# Shaping a minibinder for a Coat F domain protein

A tryptophan, with the largest side chain a protein can offer, sits among leucines, methionines and charged residues on the helices of a Coat F domain protein from Sporomusaceae. This protein is our target, and the binder is a 73-residue minibinder built around two helices.

Target sequence: MPMRKWRERKPLAMDVDHMQLLHQEAIEQLELLHTALDAMEQATGTMRDNLMEMVENHWHAYQDVLHMIWLQ

Starting binder: MKKKKKKPRSQNRSYEELLEAGEKLLEKINKTIEAAPGTGLSKKEYERLLERMESFQVNIQEYKEFIRKIKKK

Predicted starting complex, target first:
Amino acid sequence: MPMRKWRERKPLAMDVDHMQLLHQEAIEQLELLHTALDAMEQATGTMRDNLMEMVENHWHAYQDVLHMIWLQ
Amino acid sequence: MKKKKKKPRSQNRSYEELLEAGEKLLEKINKTIEAAPGTGLSKKEYERLLERMESFQVNIQEYKEFIRKIKKK
């Protein structure tokens, strides 16, 4: 069974195009966060709890992408 | 008649776009927190938003510094 090697990508392949893709992903997560916060302000009860969880999930996704940008 | 012109594009636009999106979100979080005493946010929700805002402010400042270094020679 071949092991998954997330580090097999060459460092030189992490050029401008990949960096731009990471920035696009980060911006998309921030826009989803903004939308989730807007929806949370309008919601109550269980729906509001669910939306707060969405905020947490998008926050974590954003931070993961941002860390990938900074590791470059 | 529509004239096509060569657009000036730089790598810095992607960095600046991410910073701008981050600053917009930070402003939104700040407004949400400022409204919390009167809006019925639970204490748990309020505390979680404060923790996220503090982390986000640090990330934005570090990112601003990163962009500033890239722009300098």
């Amino acid at each position: 069974m071949p092991m998954r090697k997330w580090r097999e990508r060459k460092p030189l392949a992490m050029d401008v195009d990949h960096m731009q893709l990471l920035h696009q992903e980060a911006i998309e997560q921030l826009e989803l966060l903004h939308t989730a916060l807007d929806a949370m302000e309008q919601a109550t009860g269980t729906m509001r709890d669910n939306l707060m969880e969405m905020v947490e999930n998008h926050w974590h996704a954003y931070q993961d992408v941002l860390h990938m940008i900074w590791l470059q | 008649m529509k004239k096509k012109k060569k657009k000036p594009r730089s790598q810095n636009r992607s960095y600046e776009e991410l910073l701008e999106a981050g600053e917009k979100l930070l402003e939104k979080i700040n407004k949400t927190i400022e409204a919390a005493p009167g809006t019925g946010l639970s204490k748990k929700e309020y505390e979680r938003l404060l923790e996220r805002m503090e982390s986000f402010q640090v990330n934005i400042q570090e990112y601003k510094e990163f962009i500033r270094k890239i722009k300098k020679k």

Every structure and outcome here is computed, with no assay behind it. Each design applies one or more swaps to the parent, the best binder so far. The first parent has no reliably predicted position on the target.

## S14Y/T32R

We begin with S14Y/T32R, and the predicted call is reduced binding. Two small hydroxyl-bearing residues in the binder's first helix give way to an aromatic ring and a long cation. Neither parent nor variant docks convincingly, so contacts cannot explain the decline. Both swaps are dropped.

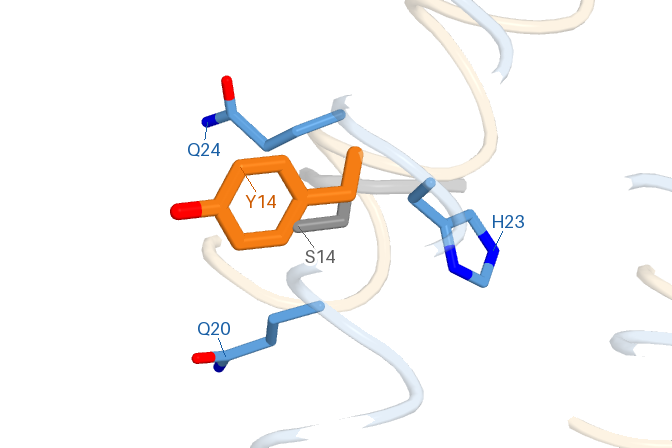
S14Y near target Gln20, His23 and Gln24, with the old side chain gray, the new one orange and target residues blue. Throughout, dashed lines are the polar contacts of just the one model drawn; the discussion ignores those that don't recur across predictions.

## Y63L

With Y63L in place, the binder's predicted hold stays about the same. Leucine replaces a ring in the second helix, but the binder still has no settled position from which to read contacts. The parent keeps its tyrosine.

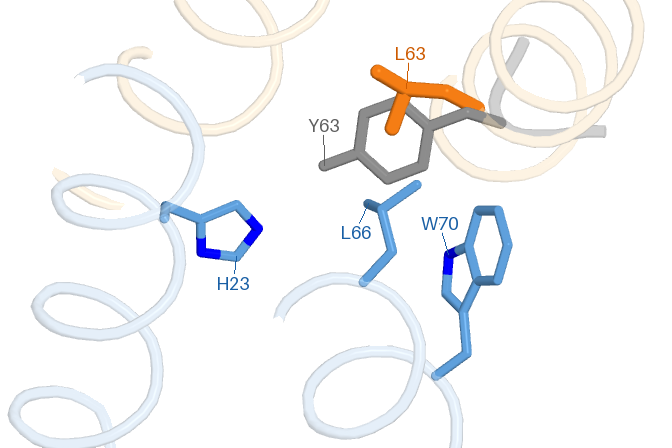
Y63L with target His23, Leu66 and Trp70.

## R52M

Owing to R52M, the modelled complex strengthens greatly. A well-defined binding mode appears, with the new methionine of the second helix lying against target Leu33, Val55, Glu56 and Trp59. This patch is mostly hydrophobic. Arginine's charge would be costly to bury there, whereas methionine is flexible and nonpolar, which probably explains the gain. This design becomes the parent.

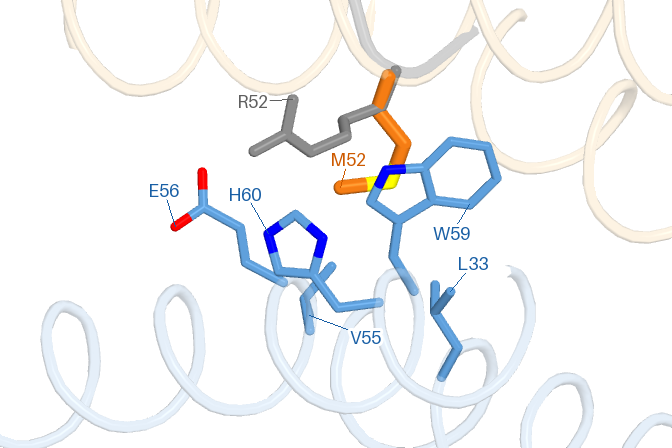
R52M among target Leu33, Val55, Glu56, Trp59 and His60.

## S10G/I29V

For S10G/I29V, the computed verdict is neutral. In the first helix, binder position 10 only grazes target Gln20 and position 29 only grazes target Leu37, before and after. Trimming such marginal contacts seems to cost little, and the parent stays.

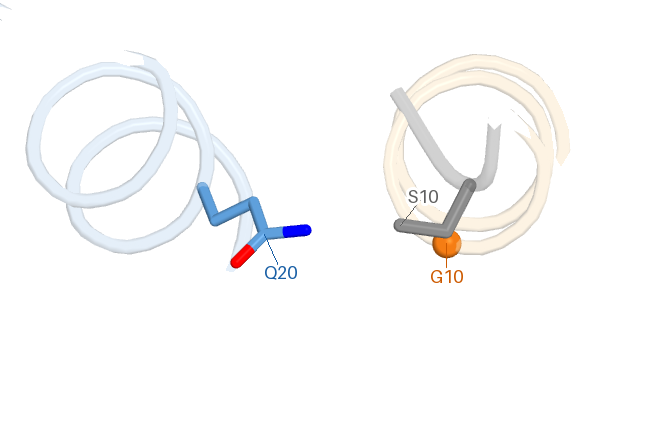
S10G beside target Gln20.

## N59D/E62R

With N59D/E62R, the predicted hold tightens. In the second helix, binder Asp59 keeps the asparagine's contact with target Leu66 and adds Trp70. Binder Arg62 rests on that tryptophan, as the glutamate did, and a cation generally suits an aromatic face better than an anion does.

Elsewhere, binder Ser55 gains a hydrogen bond to target Gln63, Phe56 reaches target Leu33 and Phe66 reaches target Ile69, while the binder's Met52 leaves target Glu56. The helix seems to settle better overall, though neither swap can be credited alone. Both are carried forward.

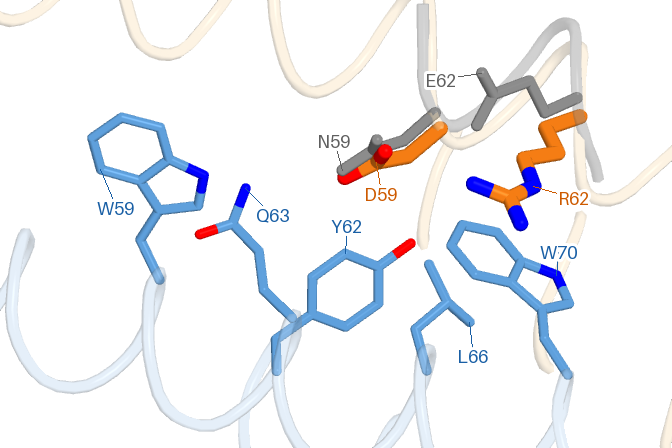
N59D/E62R with target Trp59, Tyr62, Gln63, Leu66 and Trp70.

## K28I/M52N

As modelled, K28I/M52N is a large loss for binding, and the binder no longer docks reliably. In the parent, Lys28 lies along target His34 and Leu37 and forms salt bridges with Asp38 and Glu41, which isoleucine cannot make. Asparagine at binder position 52 puts a short polar group where methionine met target Leu33, Val55 and Trp59. Given the effect of R52M, losing the methionine is the likelier cause. The parent is retained.

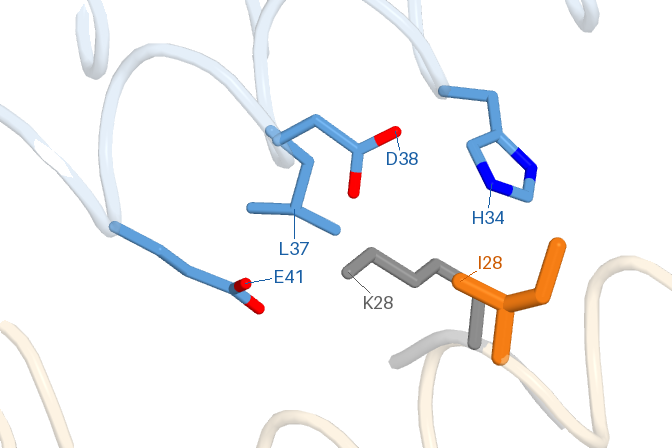
K28I laid onto the parent's pose, with target His34, Leu37, Asp38 and Glu41.

## L49F/Y63H

Next is L49F/Y63H, predicted to reduce binding sharply. The parent's Leu49 touches target Met52 and its Tyr63 hydrogen-bonds to target His23, but the variant has no dependable placement. Phenylalanine may crowd the first site, or histidine may be too polar for the second. The pair cannot be separated here, and neither is kept.

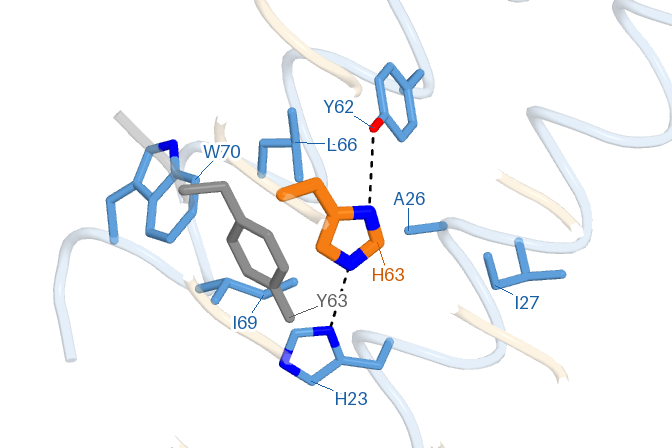
Y63H with target His23, Ala26, Ile27, Tyr62, Leu66, Ile69 and Trp70.

## L18D/L25V/K28Y

Once L18D/L25V/K28Y is present, the predicted hold loosens drastically, and the defined binding mode disappears. All three positions line the parent's first helix. Leu18 meets target His23, Ala26 and Ile27, Leu25 meets target Leu30, Leu33 and His34, and Lys28 supplies its salt bridges. Forcing aspartate against a largely nonpolar patch is a plausible culprit, although no design tests it alone. The parent stands.

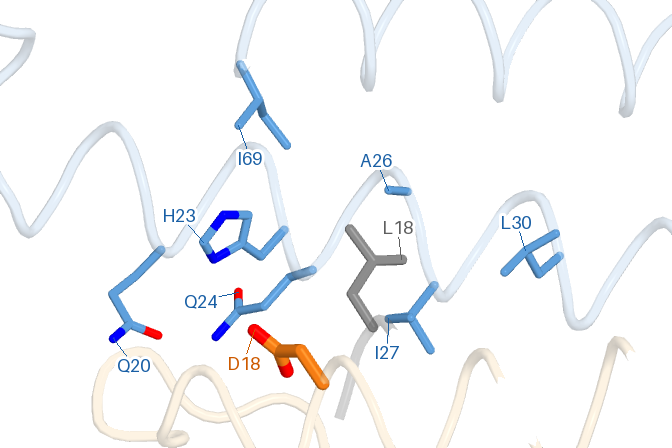
L18D with nearby target residues including His23, Ala26, Ile27 and Leu30.

## T32I/E45H/R48K

Through T32I/E45H/R48K, the computed complex strengthens. Binder Ile32 gives up the threonine's hydrogen bond to target Glu41, but now nestles against Leu37 and Met40 as well as Glu41.

In the second helix, binder Glu45 had a salt bridge to target Arg48 but sat close to the like charge of Asp49. Histidine hydrogen-bonds to that aspartate and touches target Arg48 and Met52. Binder Lys48 keeps the arginine's contacts with target Met52 and Glu56, without the salt bridge, and binder Ala21 loses touch with target Ile27. Broader packing and relief of repulsion may outweigh the lost bonds. All three swaps enter the parent.

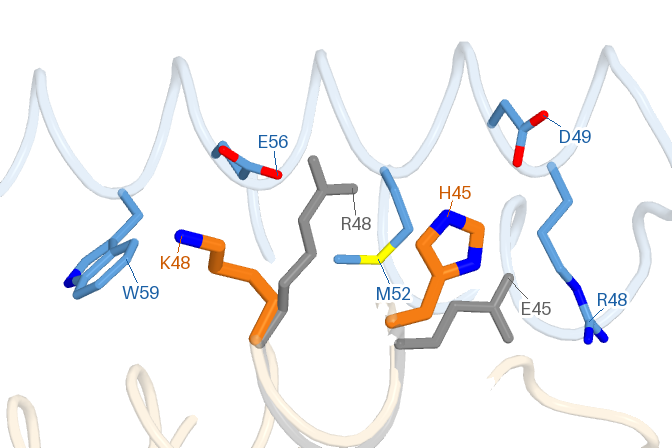
E45H/R48K with target Arg48, Asp49, Met52, Glu56 and Trp59.

## E17R/L25V

The predicted verdict on E17R/L25V is a gain. Binder Glu17 hardly reached target Gln24 and Ile27, whereas the longer arginine hydrogen-bonds to the first and leans on the second. Binder Val25 keeps target Leu33 and trades His34 for Leu30.

Binder Ile29 also settles onto target Leu37, and Asp59 hydrogen-bonds to target Tyr62. Binder Tyr63 takes over from Asp59 on target Trp70, while Phe66 leaves target Ile69. Both swaps are kept. Valine is evidently tolerated at position 25, which points to the other two swaps in the earlier L18D/L25V/K28Y collapse.

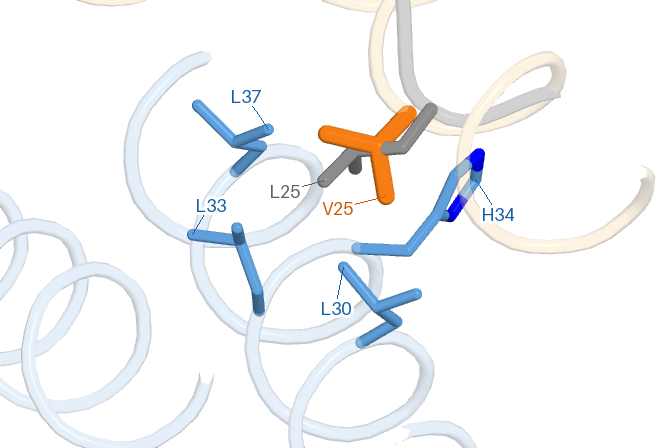
L25V with target Leu30, Leu33, His34 and Leu37.

## L18Y/A21I/S55Y

With L18Y/A21I/S55Y, the modelled hold loosens. Binder Tyr18 keeps target Ile27 but exchanges His23 and Ala26 for Leu30 and a hydrogen bond to Tyr62. Binder Ile21 spreads from target Leu30 to Glu31 and His34. Binder Tyr55 stays on target Trp59 but lacks the serine's hydrogen bond to Gln63.

Neighbors shift too: binder Val25 moves from target Leu30 to His34, Lys28 leaves target His34, and Glu51 leaves target Trp59. Three larger side chains may disturb an already close fit. None is kept.

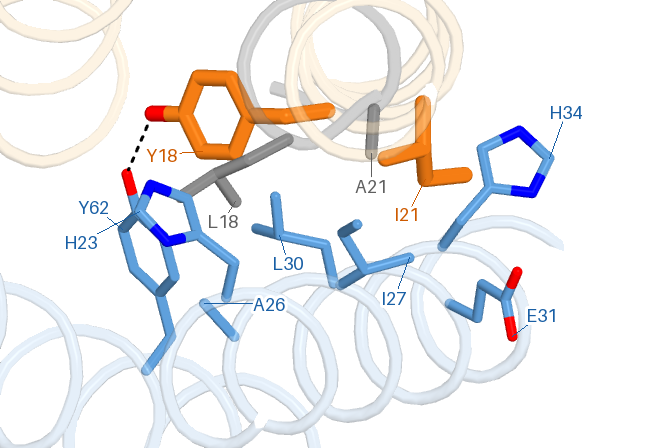
L18Y/A21I with target residues including His23, Ile27, Leu30, His34 and Tyr62.

## I33L

In the prediction, I33L is a non-event for binding. Neither side chain at this first-helix position makes lasting contact with the target, so the conservative swap has little to act on. The parent is unchanged.

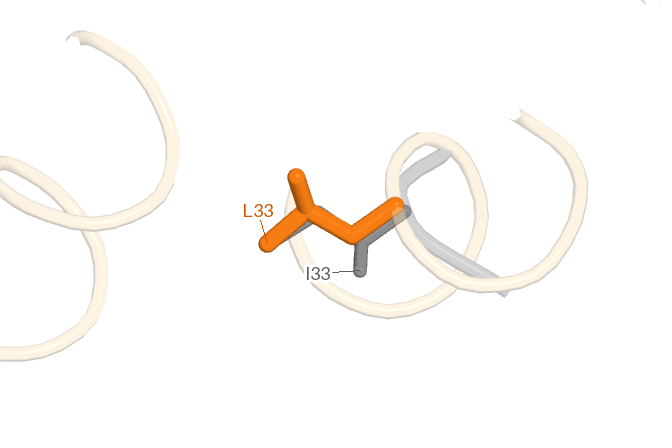
I33L, with no target residue near enough to be drawn.

## K28E

We turn to K28E, and the predicted call is essentially no change. Binder Glu28 still lies along target His34 and Leu37, but the salt bridges to Asp38 and Glu41 become close approaches between like charges. Farther off, binder Asp59 and Phe66 regain target Trp70 and Ile69 respectively, while the hydrogen bond to target Tyr62 and binder Tyr63's contact with Trp70 lapse.

The contacts do not readily explain such tolerance. The salt bridges may simply contribute little, which also weakens the case against position 28 in the earlier losses. Lysine stays.

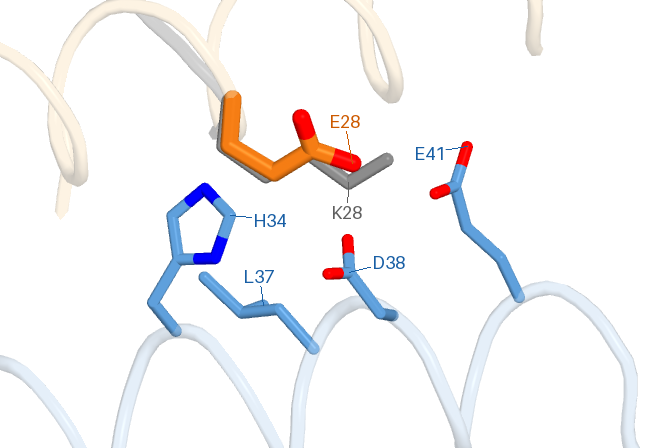
K28E with target His34, Leu37, Asp38 and Glu41.

## E51M

With E51M present, the predicted hold is about the same. Binder Glu51 rests against target Trp59, and methionine merely brushes it. Added hydrophobicity presumably helps little when the side chain makes so little contact. The parent keeps glutamate.

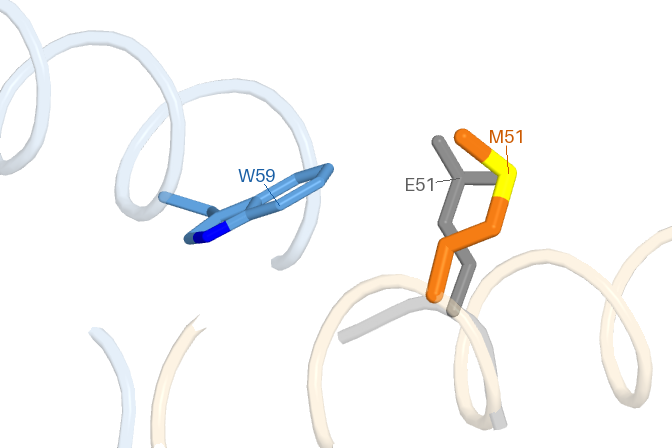
E51M beside target Trp59.

## Y63L on the current parent

Owing to Y63L, the modelled complex strengthens. Binder Tyr63 hydrogen-bonded to target His23 and touched His23, Leu66 and Trp70, of which leucine keeps only Trp70. However, binder Tyr15 now reaches target Ile69 and Trp70, suggesting that the smaller residue makes room for the first helix.

This same swap was neutral before the binder had a settled position, so a swap's value can depend on its background. Leu63 is carried forward.

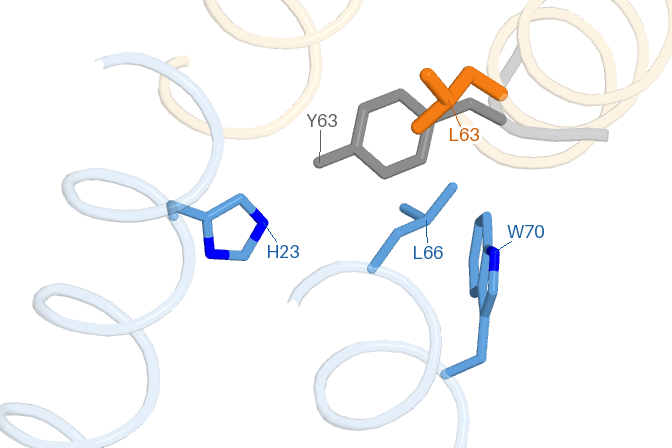
Y63L with target His23, Leu66 and Trp70.

## L49A/D59F

For L49A/D59F, the computed verdict is a heavy loss, with no reliable docking. Alanine removes most of the binder side chain that touched target Met52. Phenylalanine adds bulk beside target Leu66 and cannot make the aspartate's hydrogen bond to target Tyr62. Either could be responsible, and both are discarded.

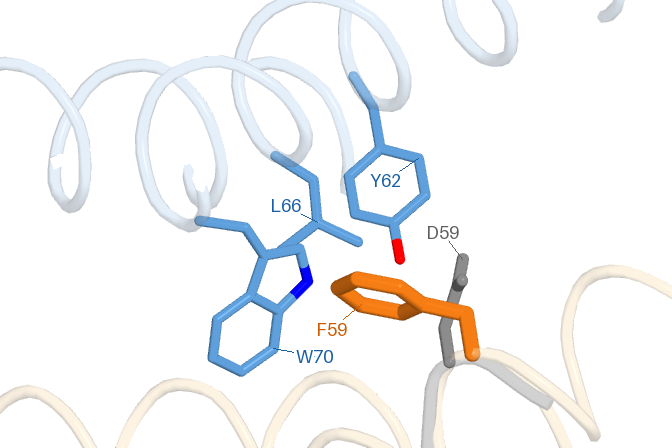
D59F laid onto the parent's pose, with target Tyr62, Leu66 and Trp70.

## S42P

With S42P, the predicted hold is essentially unchanged. In the loop between the binder's helices, serine has no persistent target contact and proline only skims target Arg48. The loop appears to accept the stiffer residue without benefit, so the parent stays.

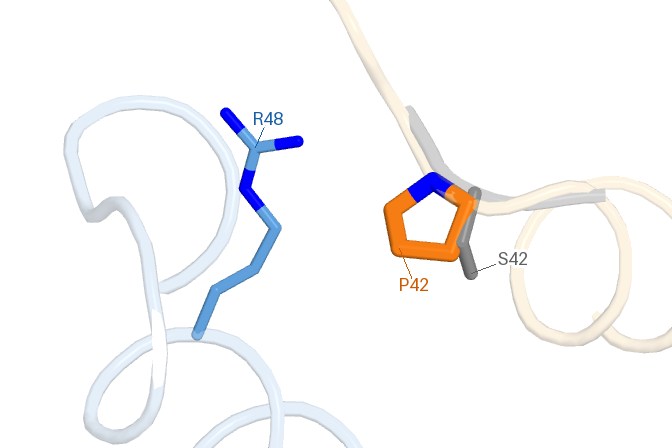
S42P near target Arg48.

## What the target favors

The best design combines E17R, L25V, T32I, E45H, R48K, R52M, N59D, E62R and Y63L. It has a confidently modelled interface and is predicted to bind far better than the start.

Final binder: MKKKKKKPRSQNRSYERLLEAGEKVLEKINKIIEAAPGTGLSKKHYEKLLEMMESFQVDIQRLKEFIRKIKKK

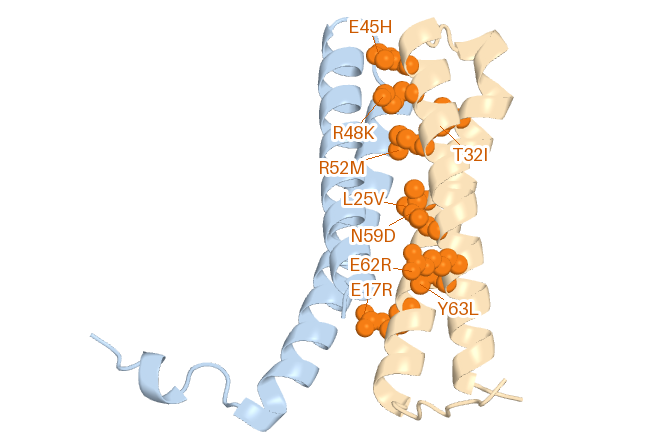
The final complex, with the target pale blue, the binder pale orange and side chains that differ from the start as orange spheres.

Above all, the predictions favor a flexible nonpolar residue at binder position 52, against target Leu33, Val55 and Trp59, with binder Phe56 packed alongside. On the binder's first helix, they favor modest aliphatic side chains at positions 18, 21, 25, 29 and 32, covering the target from Ala26 to Leu37. Around target Trp70, they favor leucine at binder position 63, accompanied by Tyr15, Arg62 and Phe66.

The preferred polar residues are compact hydrogen-bonding ones: binder His45, Ser55 and Asp59, facing target Asp49, Gln63 and Tyr62 respectively. Their individual contributions remain uncertain, and the charge at binder position 28 matters less than its salt bridges suggest.

The predictions argue most clearly against arginine at binder position 52. Grouped swaps also caution against asparagine there, an acid at 18, replacing Leu49, and bulky rings at 18, 55 or 59.